# Sequence variants of a minibinder against a Pseudomonadota lipoprotein

The target is a lipoprotein from Pseudomonadota.

Target sequence: MGSKIRRKGRFFHTLKIGGVLAPLLSLSACWDEQPAMPPDAPGVSRPEEYSFGSATQAQDWQATRKVLGQLEGRFGEKSMRILARNLDSATDPQTIKAYYAERLTHQADWAEMPVSTFADRAWAFAFVSPNGKHVLAVEALNASESAGGIVPLNILTNLDEDKGSTQ

Starting binder: MKFKFNYDEEEDIKEIIEFLDSLFNDDSTSSRTKEEEEKLKEEFLKLKKIYENSDDEKKIRKELKKFLKSFIEFLRKYVFKEFN

Predicted starting complex, target first:
């Protein structure tokens, strides 16, 4: 008889533990909205004109085109943009990746997706939104390709326009 | 072997021509600039024919510079549009 009596106390106890879920619903509403384009990472700058000679520009396009080709079918050929930047060649690529991972994975629940380019001269990574409809990818030439202490970096995305770019 | 693009080596005609040849024969999955890329490839093939059939390096450099201007214009107009 003793074991059956003990079950009733546990059910009454659990009804008192209910917390307020309203703050969690507010957080869910924020995550349902499409976030704005993240600001540019440290070491990245927006040139007024393309900063590189024809040889570097050809390599830049070859590396960027390979990344774009992996993305545009899934994320929309007309929606994908290439945002050209300069990267300080002393910047560790992992610093750039960590910057976007903090903003996209840790704060917005995006996930890394595989992407590749010509590893002997460039690097790339990509993140995809939780609903699978948006992407932000970064591709840049290796520091060994630098000209004047900078390399080309490209942001490939179908997110809405970067709020910082209007300044 | 990697093609090296640096300031001191951008005048190496053979390496530039081989790089461009590899670029235009790469079956990219991107299709949004395909028509414009095909036109640019036709211009490259004219340059490549001159390179293959001439010993006049000055002529080849002149035609290479003409082609690279067309190539950069293509990139600015269709790829890196924000600089237009």
């Amino acid at each position: 008889m003793g074991s059956k009596i003990r079950r009733k106390g546990r059910f009454f106890h659990t009804l008192k533990i209910g917390g307020v879920l309203a703050p969690l619903l507010s957080l869910s509403a924020c995550w349902d909205e499409q976030p704005a384009m993240p600001p540019d990472a440290p070491g990245v700058s927006r040139p007024e004109e393309y900063s590189f000679g024809s040889a570097t520009q050809a390599q830049d396009w070859q590396a960027t085109r390979k990344v774009l080709g992996q993305l545009e079918g899934r994320f929309g050929e007309k929606s994908m943009r290439i945002l050209a930047r300069n990267l300080d060649s002393a910047t560790d690529p992992q610093t750039i990746k960590a910057y976007y991972a903090e903003r996209l994975t840790h704060q917005a629940d995006w996930a890394e997706m595989p992407v590749s380019t010509f590893a002997d001269r460039a690097w790339a990574f990509a993140f995809v939104s939780p609903n699978g409809k948006h992407v932000l990818a970064v591709e840049a030439l290796n520091a060994s390709e630098s000209a004047g202490g900078i390399v080309p970096l490209n942001i490939l995305t179908n997110l809405d326009e970067d709020k910082g770019s209007t300044q | 072997m990697k093609f090296k693009f640096n300031y001191d080596e951008e005048e190496d005609i053979k390496e530039i021509i081989e790089f461009l040849d590899s670029l235009f024969n790469d079956d990219s999955t991107s299709s949004r600039t395909k028509e414009e890329e095909e036109k640019l490839k036709e211009e490259f093939l004219k340059l490549k024919k001159i390179y293959e059939n001439s010993d006049d390096e000055k002529k080849i450099r002149k035609e290479l510079k003409k082609f690279l201007k067309s190539f950069i214009e293509f990139l600015r107009k269709y790829v890196f549009k924000e600089f237009n």

Every structure and every effect on binding described here is computed rather than measured.

## 1. Arg32Glu

The starting binder is our first working design. Its loop residue Arg32 hydrogen-bonds to the backbone of target Glu77 and Met80. When Arg32Glu is introduced, predicted binding declines. The variant has no reliable placement on the target. Glutamate cannot donate hydrogen bonds to backbone carbonyls as arginine does, and its charge probably sits badly near target Glu77.

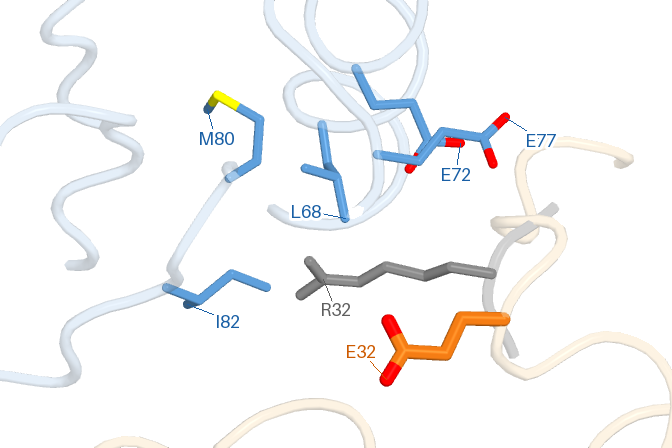
Arg32Glu laid onto the earlier pose, with the old side chain gray, the new one orange, and target residues including Glu72, Glu77 and Met80 blue. Here and below, any dashes link polar atoms that lie close in one sampled model; the description keeps to bonds found in a majority of the models.

## 2. Glu37Asp

Glu37, in the binder's second helix, lies against target Trp61 and forms a salt bridge with Arg65. Our model suggests that Glu37Asp hinders recognition of the target. No convincing complex emerges. Aspartate keeps the charge but is one methylene shorter, so reach may matter here.

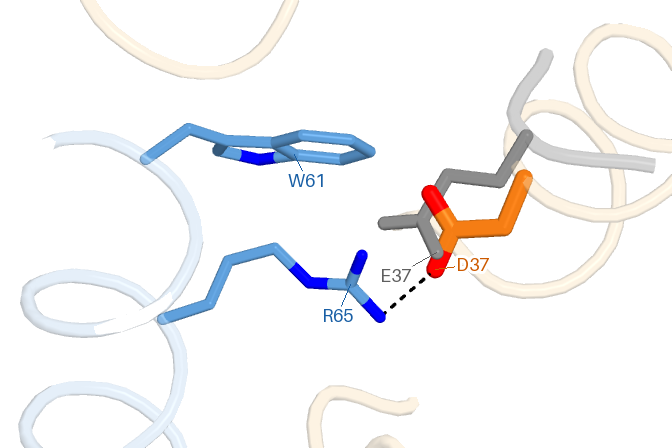
Glu37Asp beside target Trp61 and Arg65.

## 3. Phe71Ile

Phe71, in the binder's third helix, touches target Ala58 and Trp61. Phe71Ile goes down as a predicted regression from the working design. Its binding geometry is uncertain, but a smaller, branched side chain plausibly covers this face of the target helix less well than a flat ring.

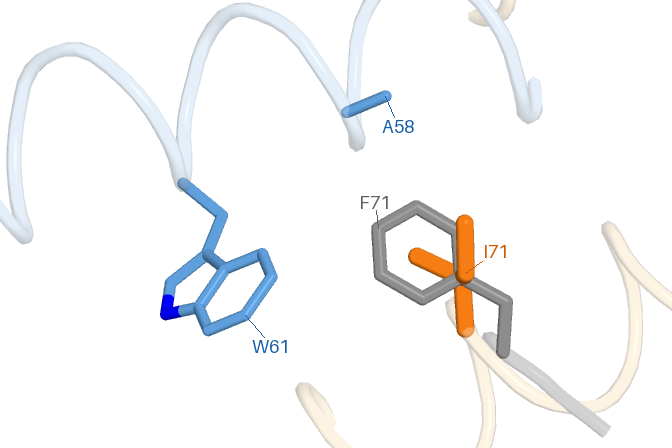
Phe71Ile laid onto the earlier pose, with target Ala58 and Trp61.

## 4. Phe80Tyr

Farther along the third helix, binder Phe80 rests on target Ala84. Phe80Tyr is expected to strengthen the complex greatly, and the variant becomes the working design.

Tyrosine keeps that contact, extends to target Ile82 and Asn154, and hydrogen-bonds to Asn154. The likely advantage is that the ring still covers nonpolar strand residues while its hydroxyl finds a polar partner. Elsewhere, binder Lys4 meets target Glu49 and binder Ser22 bonds to target Gln62, while the binder's Phe19 and Phe83 change some contacts.

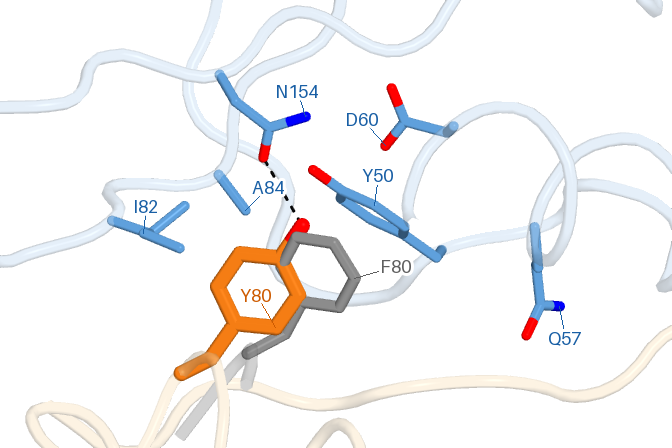
Phe80Tyr among target residues including Asp60, Ile82, Ala84 and Asn154.

## 5. Phe83Ile

In the working design, Phe83 in the binder's tail contacts target Leu83. Phe83Ile is predicted to make it bind the target better, and the edit is carried forward.

Isoleucine makes no lasting contact with the target, although binder Met1 gains one with target Glu49. These changes do not clearly explain the gain, but the ring appears dispensable.

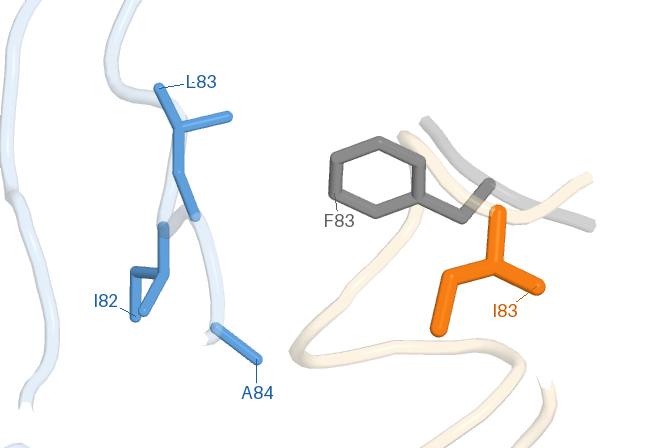
Phe83Ile near target Ile82, Leu83 and Ala84.

## 6. Lys4Phe

Lys4, in the binder's N-terminal loop, lies along target Glu49 and pairs with its charge. Lys4Phe is a large loss for predicted binding.

The binder shifts, and the phenylalanine lands on target Ser54, Ala55 and Ala58. Some contacts appear elsewhere, but the salt bridge is gone and binder Met1 leaves target Pro47, Glu49 and Tyr50. The new packing probably cannot repay the lost hold on that loop.

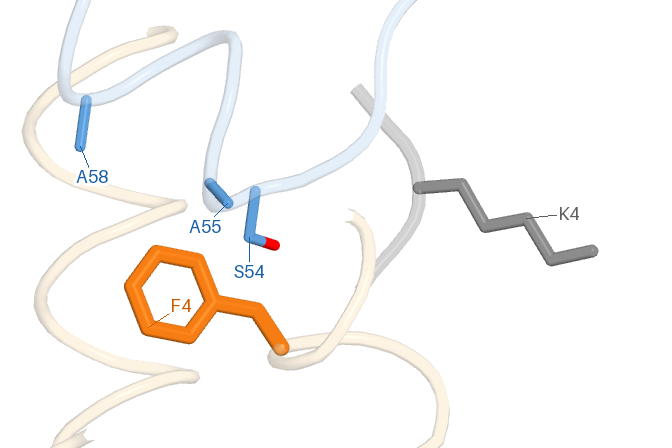
Lys4Phe with the old binder laid onto the new pose, beside target Ser54, Ala55 and Ala58.

## 7. Leu75Thr

Leu75, in the binder's third helix, sits against target Trp61. When Leu75Thr enters the working design, modelled binding falls sharply. No dependable arrangement is found. Threonine is shorter and more polar, so it likely covers the indole ring poorly.

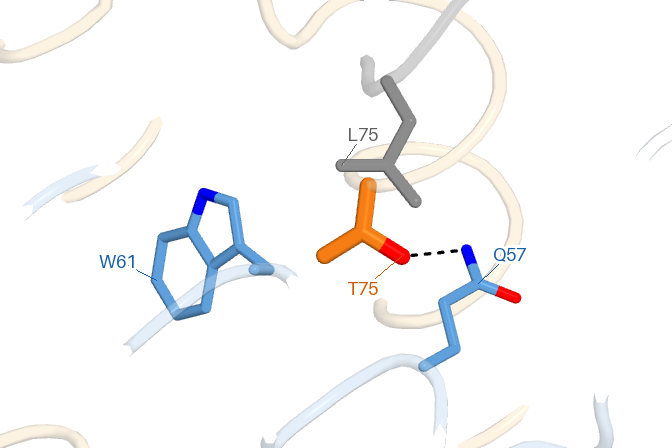
Leu75Thr beside target Gln57 and Trp61.

## 8. Glu37Ile

Binder Glu37 now touches both target Trp61 and Arg65, with a hydrogen bond to the first and a salt bridge to the second. Our model suggests that Glu37Ile severely hinders recognition. The binder cannot be placed with confidence. Isoleucine offers nonpolar surface but can make neither polar interaction, which probably accounts for the loss.

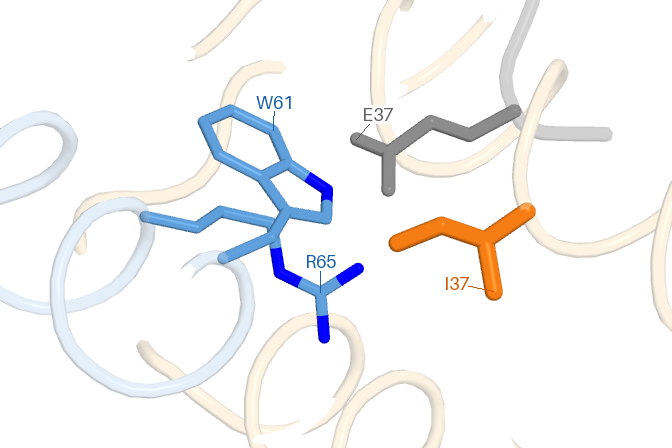
Glu37Ile laid onto the earlier pose, with target Trp61 and Arg65.

## 9. Glu11Leu

Binder loop residue Glu11 hydrogen-bonds to the backbone of target Ser54, at the start of a helix. Glu11Leu registers as a major predicted regression, with no well-defined complex. A carboxylate suits the exposed backbone NH groups at a helix's beginning, and leucine presumably forfeits that capping interaction.

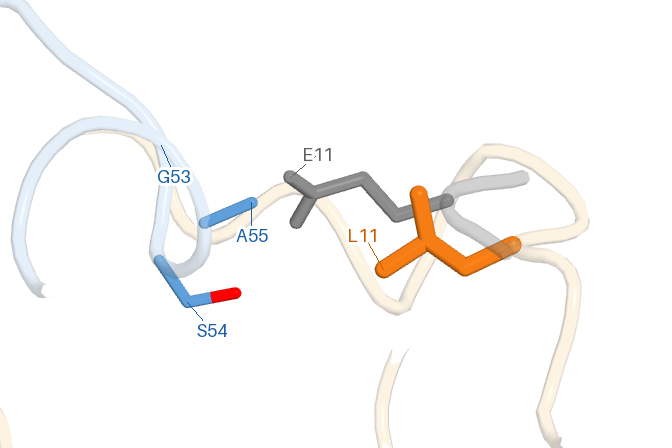
Glu11Leu near target Gly53, Ser54 and Ala55.

## 10. Asp26Glu

Asp26, in the loop after the binder's first helix, hydrogen-bonds to target Gln62 and forms a salt bridge with Arg65. Asp26Glu is expected to weaken the complex considerably.

Yet glutamate keeps both interactions and adds packing against target Gln62 and Phe118, while binder Thr29 gains a bond to the backbone of target Arg65. The contacts leave this result unexplained.

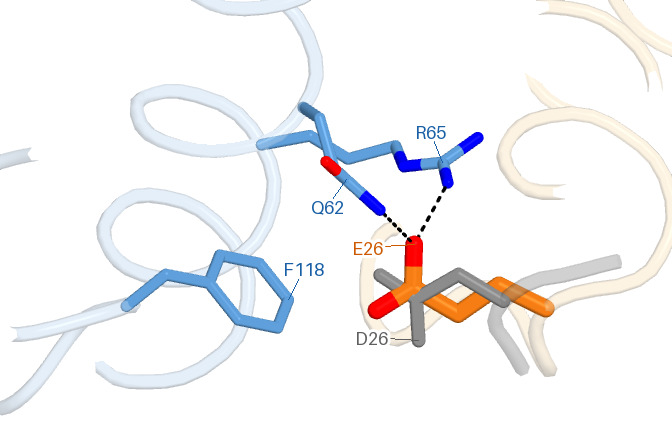
Asp26Glu with target Gln62, Arg65 and Phe118.

## 11. Glu37Arg

Glu37Arg reverses the charge of the binder residue that links target Trp61 and Arg65. The edit is predicted to make the design bind much worse, and it yields no trustworthy pose. Repulsion from Arg65 is a likely contributor. Taken with the aspartate and isoleucine variants, this suggests that the site needs both glutamate's charge and its length.

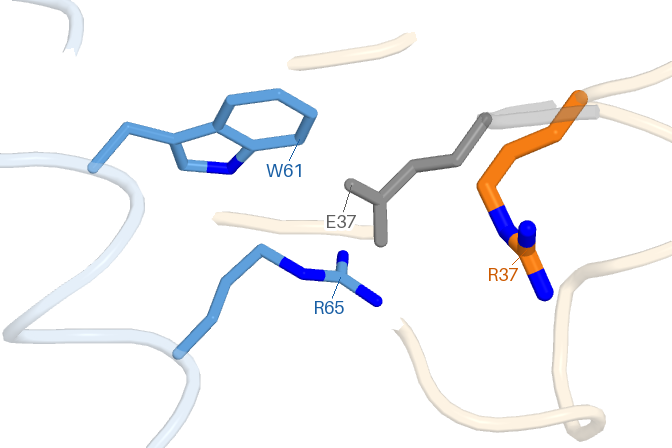
Glu37Arg beside target Trp61 and Arg65.

## 12. Arg32Glu

With Tyr80 and Ile83 in place, binder Arg32 leans on target Glu77 and bonds to the backbone of Met80. Arg32Glu is a heavy loss for computed binding in this background. The placement is again unresolved, consistent with losing a hydrogen-bond donor and bringing an acid toward an acidic patch.

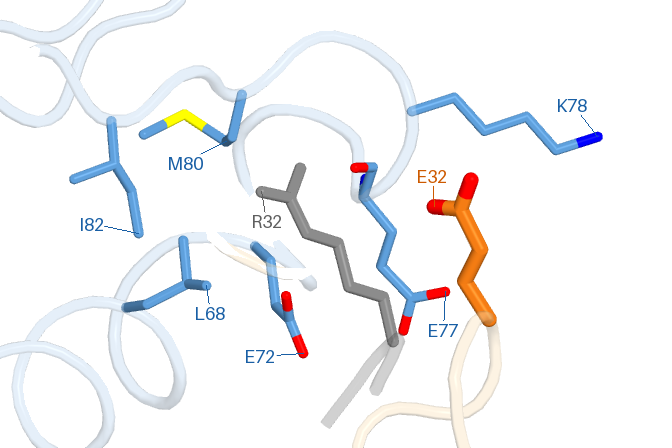
Arg32Glu among target residues including Glu72, Glu77, Lys78 and Met80.

## 13. Phe19Ala

Phe19, in the binder's first helix, contacts target Ala55 and Gln59. When Phe19Ala is introduced, predicted binding improves, and this becomes the working design.

Alanine retains only the Ala55 contact. However, binder Leu23 now reaches target Ala58, binder Glu11 touches target Gly53, and the backbone of binder Ser22 bonds to target Gln62. Removing the bulky ring may let the helix settle more snugly.

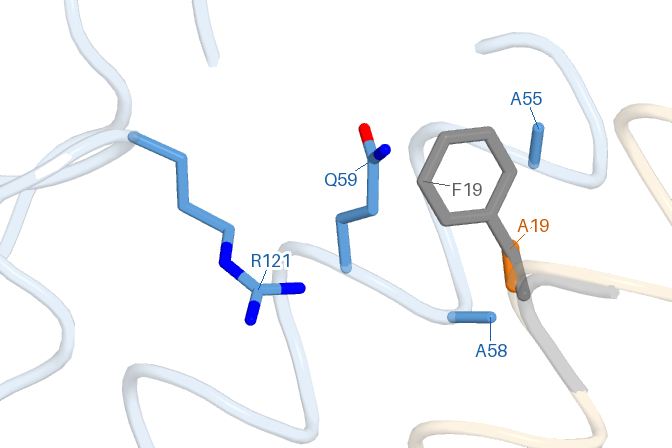
Phe19Ala with target Ala55, Ala58, Gln59 and Arg121.

## 14. Asp26Ser

Binder Asp26 now lies against target Gln62 and Phe118, keeping its Gln62 hydrogen bond and Arg65 salt bridge. Our model suggests that Asp26Ser has little effect on recognition, so aspartate stays.

Serine hydrogen-bonds to both Gln62 and Arg65. Binder Thr29 gains a bond to the target's Arg65 backbone, while binder Ser28 loses contacts with target Arg65 and Lys66. These exchanges may roughly cancel.

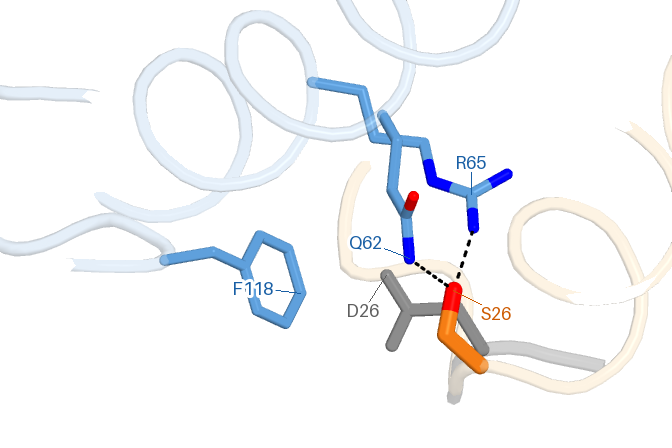
Asp26Ser with target Gln62, Arg65 and Phe118.

## 15. Asp26Glu

With Ala19 present, Asp26Glu lengthens the binder side chain that meets target Gln62, Arg65 and Phe118. The prediction is essentially no change from the working design, which is retained.

Glutamate keeps all three partners, with small contact changes elsewhere. The same edit is predicted to be very costly alongside Phe19, so its effect seems to depend on the surrounding interface.

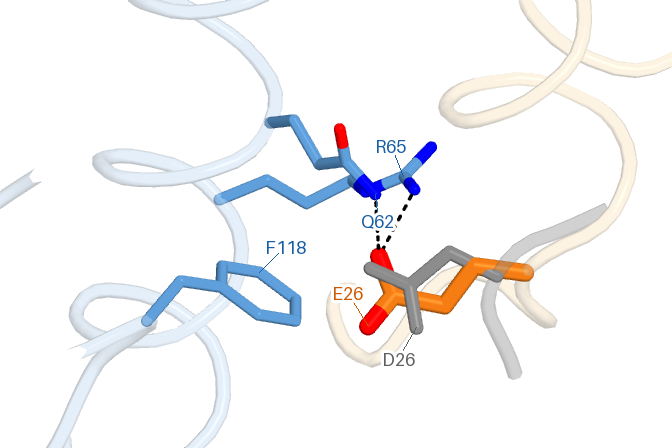
Asp26Glu beside target Gln62, Arg65 and Phe118.

## What the predictions favor

The best design overall carries Phe19Ala, Phe80Tyr and Phe83Ile. Its interface is confidently modelled, and it is predicted to bind far better than the start.

Final binder: MKFKFNYDEEEDIKEIIEALDSLFNDDSTSSRTKEEEEKLKEEFLKLKKIYENSDDEKKIRKELKKFLKSFIEFLRKYVYKEIN

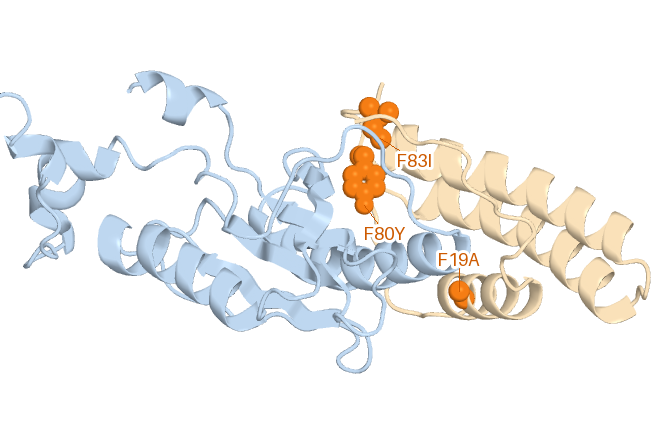
The final complex, with the target pale blue, the binder pale orange, and side chains that differ from the start as orange spheres.

The predictions favor nonpolar cover for the target helix around Ala58 and Trp61, supplied by binder Leu23, Phe71, Phe74, Leu75 and Val79. At binder position 80 they favor tyrosine, whose ring lies on target Ile82 and Ala84 and whose hydroxyl bonds to Asp60 and Asn154 in the final model.

Around that core, the preferred binder residues are charged: Glu37 to reach target Trp61 and Arg65, Arg32 to donate a hydrogen bond to the Met80 backbone, Glu11 to accept one from the Ser54 backbone, and Lys4 to pair with Glu49. Binder position 26 tolerates serine or glutamate once Ala19 is present, though neither improves on aspartate.

On this evidence, avoid reversing the charges at binder positions 32 and 37, shortening Glu37, putting hydrophobic residues at 4, 11 or 37, or shrinking 71 and 75. Bulk is not favored everywhere, however: alanine at 19 and isoleucine at 83 are both predicted to serve better than phenylalanine.